# Designing a minibinder for an N-acetyltransferase domain-containing protein

The target is an N-acetyltransferase domain-containing protein.

Target sequence: MEKVYRWEKEEFVITTDKNMLDISTIHQFLTQSHWAKGINQEVICRSIEHSLTFGLFHHTRQVGFARFITDFTTFGYFCDIFILDSYQGLGLGRWLMTCCMQHPLMSQLRRIMLVTTYASWLYEKVGYLPINKENFVWEIVNPNIYQ

Starting binder: GKEKETERKILEIPLGKNISVRIFRVVDPNGKLSFLVKMYKYEDYDDDDNKELLLEKRFPAKDDSDLSKAINYADKLLDQ

Predicted complex (target, then binder):
Amino acid sequence: MEKVYRWEKEEFVITTDKNMLDISTIHQFLTQSHWAKGINQEVICRSIEHSLTFGLFHHTRQVGFARFITDFTTFGYFCDIFILDSYQGLGLGRWLMTCCMQHPLMSQLRRIMLVTTYASWLYEKVGYLPINKENFVWEIVNPNIYQ
Amino acid sequence: GKEKETERKILEIPLGKNISVRIFRVVDPNGKLSFLVKMYKYEDYDDDDNKELLLEKRFPAKDDSDLSKAINYADKLLDQ
């Protein structure tokens, strides 16, 4: 039986319950993002099916999201992390990532990774270290895949 | 006031219709932090008034980063 985790803070809730996710809100944010521009709802729904997800809600309204790509055994990668603009500046991004790292899976994986340009301070607080080896991480990018 | 222990629910892990584990953030009158894990049984998880406390365990804490210990305990408790 799959467990659902529900964190509560004031008027806000973070939950792993995929049935609560607002696909329209997630789509509106991601399709305009620089890393997933043009992504459609079908691709988003399939990515959610194969991931551990964290939805952040103000009452019943979804205002944030994080997706954890994982084999549930050895490795995981955080992506598609956002807080809606009207909810920024309230510490919700920090709270979201703190709750994500509290999920019991996170202490069971050999490696957890993410990519960030401007939020390194946040991830350092939850235990991430930068990779300082030049030419260690390699990628192939298809930047127009959703067009 | 600070004369009595304060207790605030911060996390819940339901299992089916009959069981849940709740975790509370607790601050005693001296300001000492702990996390309190309570396991409940009920006819329907929506029926808070008829729940039965099955088990309770307190985890002393230095700060909020120690919550992970209580969560790991709660997770293992539900695997039984």

All structures and outcomes here are computed predictions rather than measurements.

## The binder's first strand and helix

Trial 1 mutates binder isoleucine 13, a strand residue resting against target Lys3 and Tyr5, to phenylalanine. The mutation is predicted to be strongly affinity-reducing. No reliable binding arrangement emerges, perhaps because the ring is too bulky for this spot.

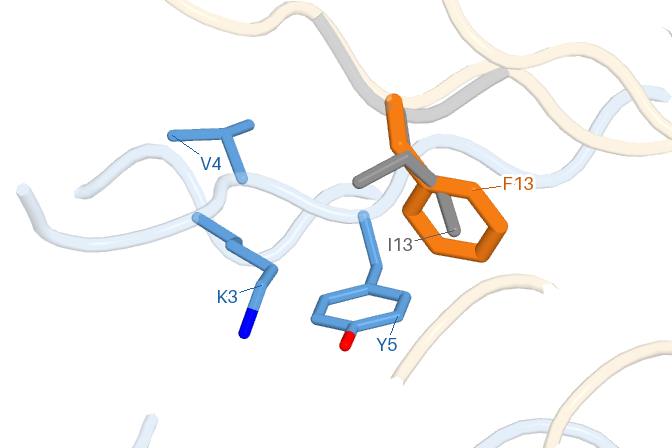
Isoleucine 13 (gray) to phenylalanine (orange), overlaid on the earlier pose, with target Lys3, Val4 and Tyr5 (blue). Throughout, dashed lines are the polar contacts of just the one model drawn; the text counts only contacts that most of the models share.

Trial 2 changes binder leucine 67, which meets target Gln102 from the helix, to histidine. The predicted effect on binding is a large reduction. The binder's placement becomes uncertain, and a polar ring may be a poor substitute for a hydrophobic side chain here.

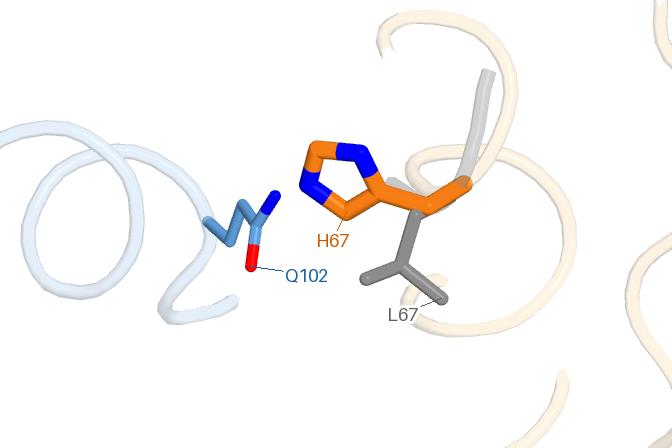
Leucine 67 to histidine, overlaid on the earlier pose, with target Gln102.

Trial 3 takes binder aspartate 75 to glutamate. This helix residue makes a salt bridge to target Lys3, hydrogen-bonds to target Tyr5 and touches target Pro104. Predicted binding goes down. Glu75 keeps only the Pro104 contact, although binder Leu11 gains one with target Arg6. The charge is unchanged, so the extra length probably misplaces the carboxylate.

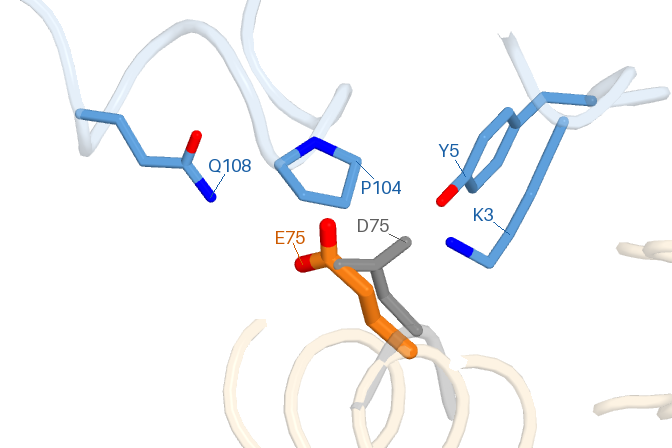
Aspartate 75 to glutamate, with target Lys3, Tyr5, Pro104 and Gln108.

Trial 4 mutates binder leucine 15, on the strand against target Met1, to histidine. The modelled grip is about as tight as before. His15 also touches Met1, suggesting an undemanding contact.

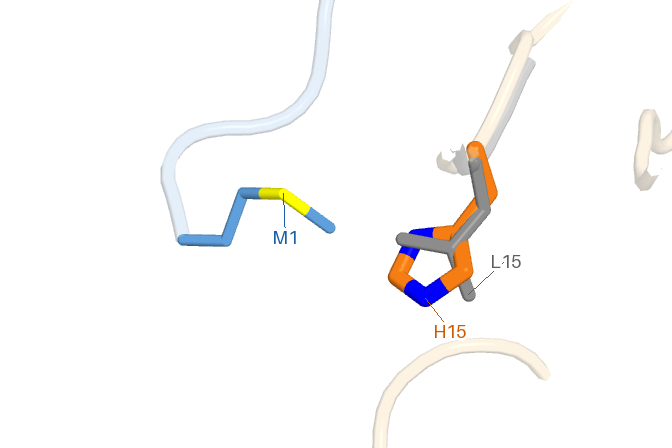
Leucine 15 to histidine, with target Met1.

Trial 5 changes binder aspartate 75, the partner of target Lys3, Tyr5 and Pro104, to methionine. The prediction classes this as strongly affinity-reducing. No dependable complex is found, plausibly because methionine cannot replace the carboxylate's polar bonds. The starting design remains the current lead.

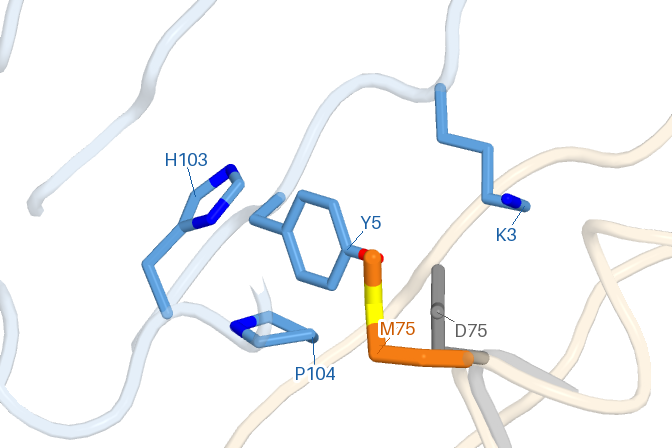
Aspartate 75 to methionine, overlaid on the earlier pose, with target Lys3, Tyr5, His103 and Pro104.

## Along the paired strands

Trial 6 mutates binder proline 14, which only grazes target Val4, to valine. The predicted effect on binding is a large improvement, and this variant becomes the current lead. Val14 forms a backbone hydrogen bond with Val4, while binder Leu67 loses its packing against target Gln102. Proline lacks an amide hydrogen and fits strands poorly, so valine probably helps by extending the pairing between binder and target strands.

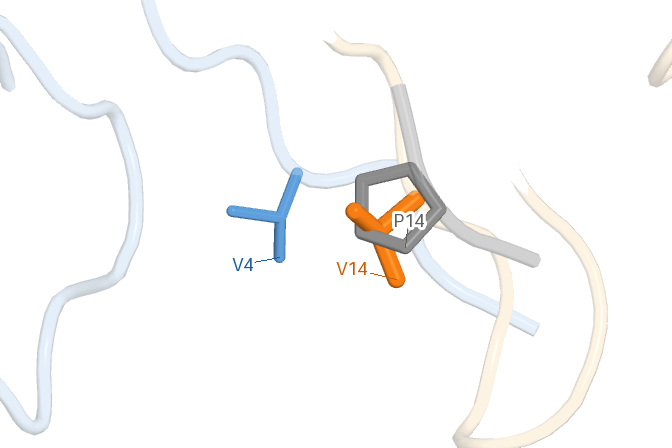
Proline 14 to valine, with target Val4.

Trial 7 changes binder leucine 11, now lying against target Arg6 and Trp7, to phenylalanine. Predicted binding goes up, and Phe11 joins Val14 in the current lead. The ring keeps both contacts and adds target Tyr5. Binder Asp75 also shifts its packing from target Lys3 to Tyr5 while keeping its salt bridge. The broader side chain likely covers this aromatic patch more fully.

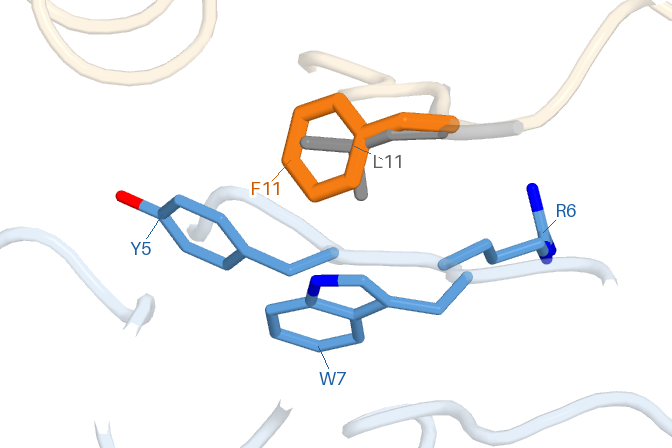
Leucine 11 to phenylalanine, with target Tyr5, Arg6 and Trp7.

Trial 8 repeats binder isoleucine 13 to phenylalanine in the current lead, where Ile13 still touches target Lys3 and Tyr5. The modelled grip is far looser. Phe13 reaches the same partners, so the contacts do not explain the loss, though its shape may fit poorly.

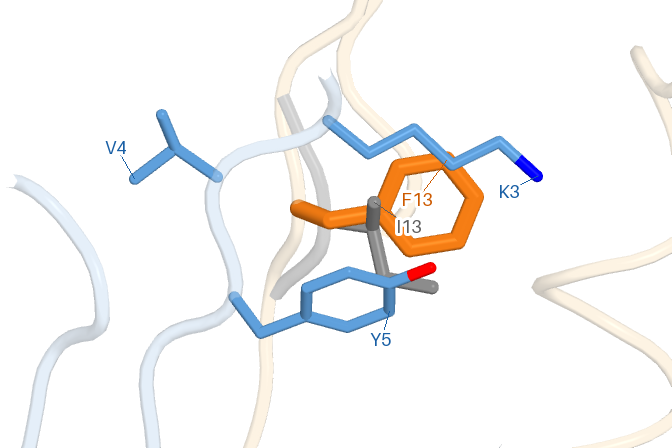
Isoleucine 13 to phenylalanine, with target Lys3, Val4 and Tyr5.

## The helix face and its neighbouring strand

Trial 9 mutates binder leucine 67, now just brushing target Gln102, to phenylalanine. The mutation is predicted to be affinity-neutral and is not kept. Phe67 restores packing against Gln102, which suggests that this contact adds little to the current lead.

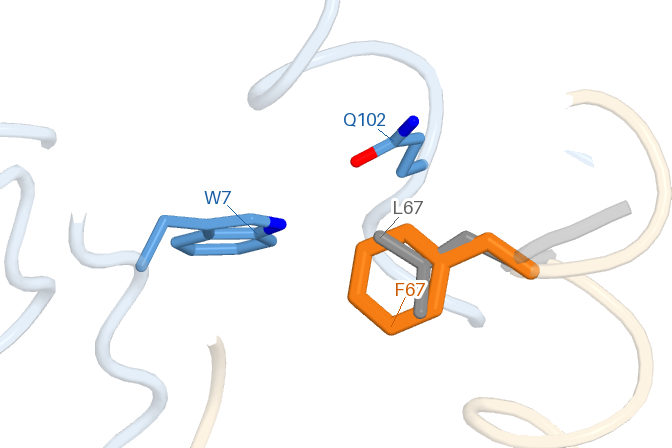
Leucine 67 to phenylalanine, with target Trp7 and Gln102.

Trial 10 changes binder isoleucine 10, whose backbone hydrogen-bonds to that of target Glu8, to valine. Judged against the current lead, the predicted effect is neutral. The bond persists, as seems reasonable when one strand-favoring residue replaces another.

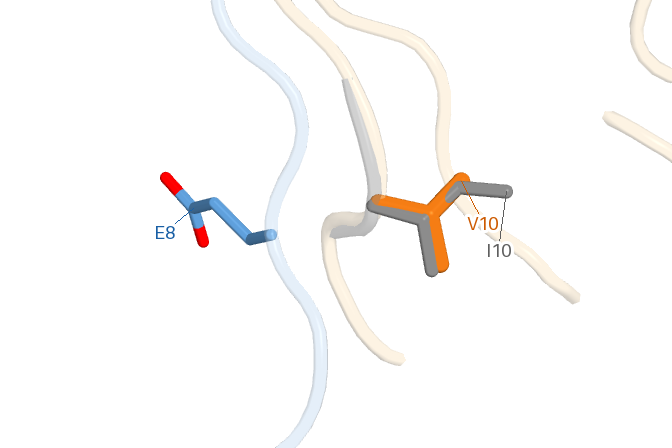
Isoleucine 10 to valine, with target Glu8.

Trial 11 revisits binder aspartate 75 to methionine. Asp75 now holds target Lys3 through a salt bridge and a backbone hydrogen bond, hydrogen-bonds to target Tyr5, and rests against both Tyr5 and target Pro104. Predicted binding drops sharply. Met75 touches Lys3 and Pro104 without any polar bonds. Binder Phe11 also loses target Arg6, and binder Ile71 loses target Gln102, so the longer side chain may unsettle its neighbours.

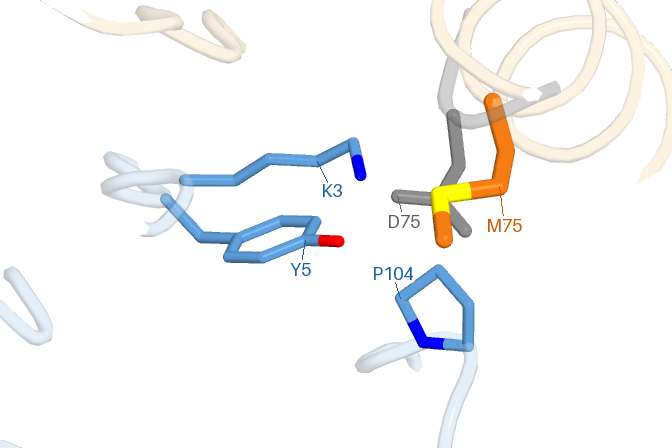
Aspartate 75 to methionine, with target Lys3, Tyr5 and Pro104.

Trial 12 takes binder isoleucine 13, nestled against target Lys3 and Tyr5, to glutamate. The predicted grip is much weaker. The binder cannot be placed with confidence. Despite the nearby lysine, the site probably needs nonpolar packing more than an opposite charge.

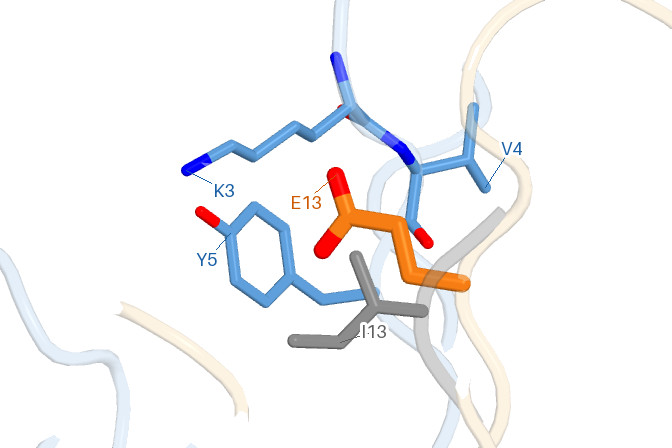
Isoleucine 13 to glutamate, overlaid on the earlier pose, with target Lys3, Val4 and Tyr5.

## The edges of the interface

Trial 13 mutates binder lysine 9, which forms a salt bridge with target Glu8, to glutamate. The computed classification is affinity-neutral. Glu9 sits near the like-charged Glu8, but binder Glu12 no longer does. Relief of one repulsion may offset the change, or these charges may simply matter little.

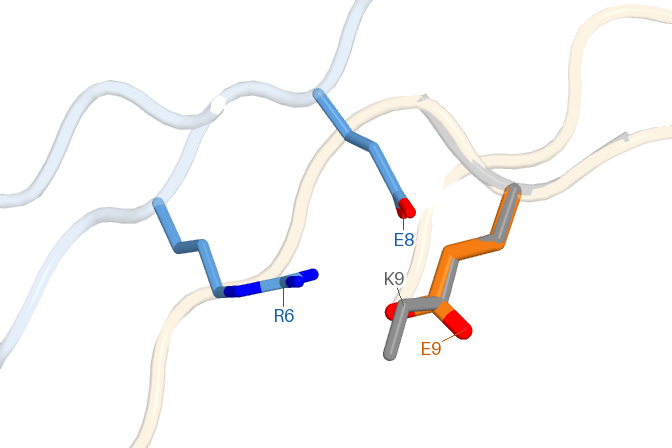
Lysine 9 to glutamate, with target Arg6 and Glu8.

Trial 14 changes binder aspartate 79, a loop residue salt-bridged to target Lys3, to proline. The effect on predicted binding is neutral. Pro79 makes a backbone hydrogen bond to Lys3, while binder Asp75 loses its own. The salt bridge from position 79 appears dispensable.

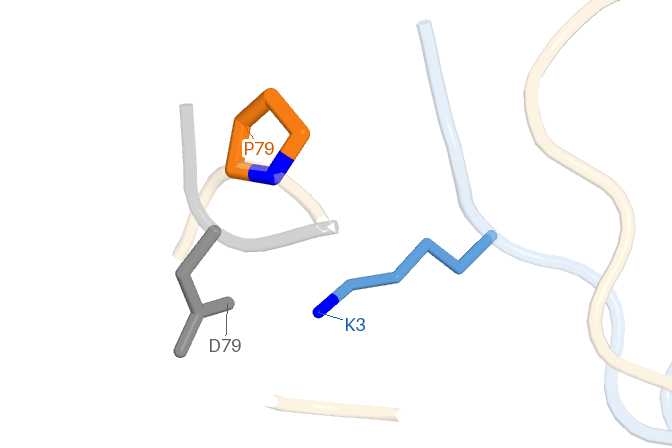
Aspartate 79 to proline, with target Lys3.

Trial 15 takes binder leucine 15, in contact with target Met1, to valine. Predicted binding stays put. Val15 touches target Lys3 as well as Met1, again suggesting a tolerant position. None of these neutral mutations is carried forward.

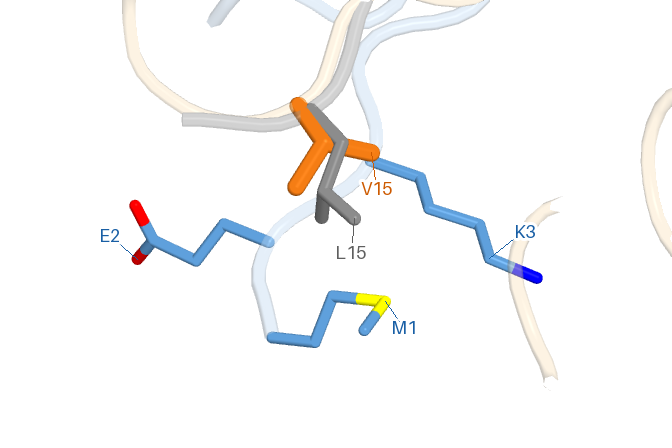
Leucine 15 to valine, with target Met1, Glu2 and Lys3.

## Around target Tyr5 and Pro104

Trial 16 mutates binder isoleucine 71, a helix residue pressed against target Gln102 and Pro104, to glutamate. This is predicted to be strongly affinity-reducing. Glu71 trades both contacts for a hydrogen bond to target Trp7, and binder Phe11 loses target Arg6. The new bond probably cannot repay the lost packing and the cost of partly burying a charge.

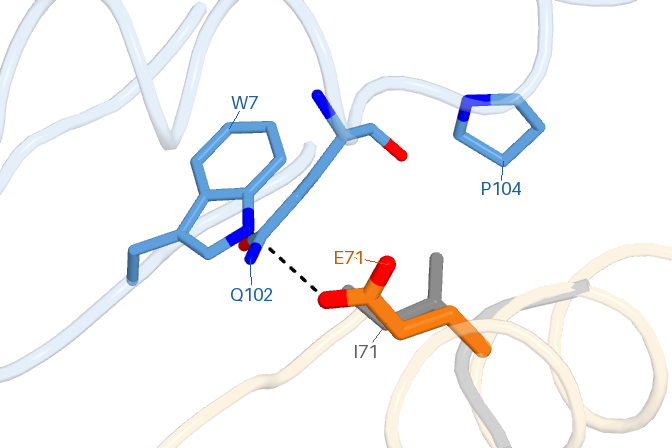
Isoleucine 71 to glutamate, with target Trp7, Gln102 and Pro104.

Trial 17 changes binder isoleucine 13, which spans target Lys3 and Tyr5, to asparagine. The computed effect on binding is a large reduction. Asn13 retains only Tyr5, while binder Ile71 gains a contact with target Trp7. A roughly similar size seems insufficient when the side chain is polar.

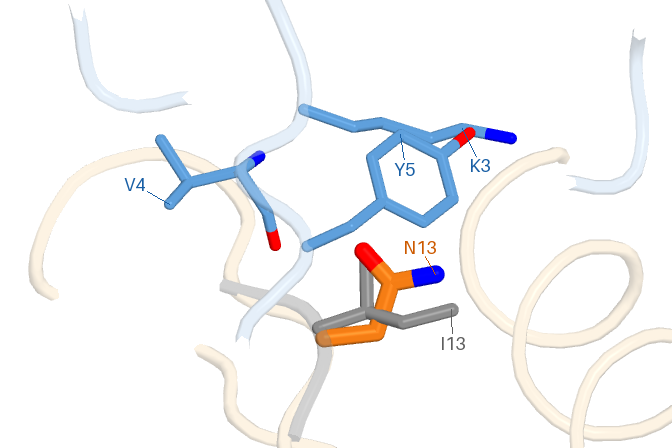
Isoleucine 13 to asparagine, with target Lys3, Val4 and Tyr5.

Trial 18 takes binder isoleucine 13, with those same target partners, to tyrosine. Predicted binding falls steeply. No trustworthy arrangement results, consistent with an aromatic ring being the wrong shape here.

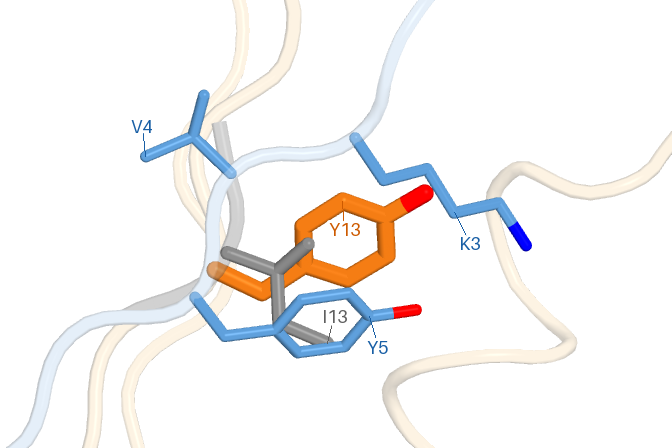
Isoleucine 13 to tyrosine, overlaid on the earlier pose, with target Lys3, Val4 and Tyr5.

Trial 19 mutates binder aspartate 75, which engages target Lys3, Tyr5 and Pro104, to alanine. The modelled grip is looser than the current lead's. Ala75 keeps the backbone hydrogen bond to Lys3 and the Pro104 contact, but loses the salt bridge and all contact with Tyr5. The penalty is smaller than methionine's, possibly because alanine removes the carboxylate without adding bulk.

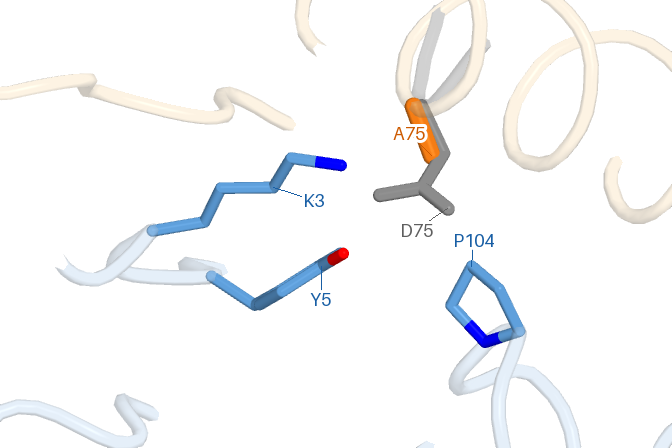
Aspartate 75 to alanine, with target Lys3, Tyr5 and Pro104.

## The whole interface

The best design carries proline 14 to valine and leucine 11 to phenylalanine. Its interface is modelled with confidence, and it is predicted to bind far better than the start.

Final binder: GKEKETERKIFEIVLGKNISVRIFRVVDPNGKLSFLVKMYKYEDYDDDDNKELLLEKRFPAKDDSDLSKAINYADKLLDQ

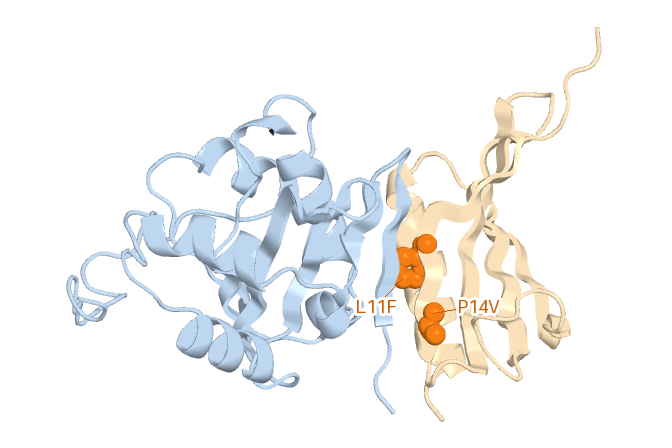
The final complex, with the target pale blue, the binder pale orange and the changed side chains, Phe11 and Val14, as orange spheres.

The predictions favor a binder strand whose positions 10, 12 and 14 pair through the backbone with target Glu8, Arg6 and Val4, with a strand-friendly residue such as valine at 14 in place of proline. At binder position 11 they favor phenylalanine, lying across target Tyr5, Arg6 and Trp7. Binder position 13 prefers compact, hydrophobic isoleucine to every aromatic, polar or charged replacement tried.

On the binder's helix, they favor hydrophobic Ile71 against target Gln102 and Pro104, and the short carboxylate of Asp75 linking target Lys3 and Tyr5. They argue against glutamate at 71, lengthening or removing the acid at 75, and histidine at 67, which was tried only in the starting design. Binder positions 9, 10, 15 and 79 accept the substitutions tried, as does 67 with phenylalanine, but none of these brings a predicted gain.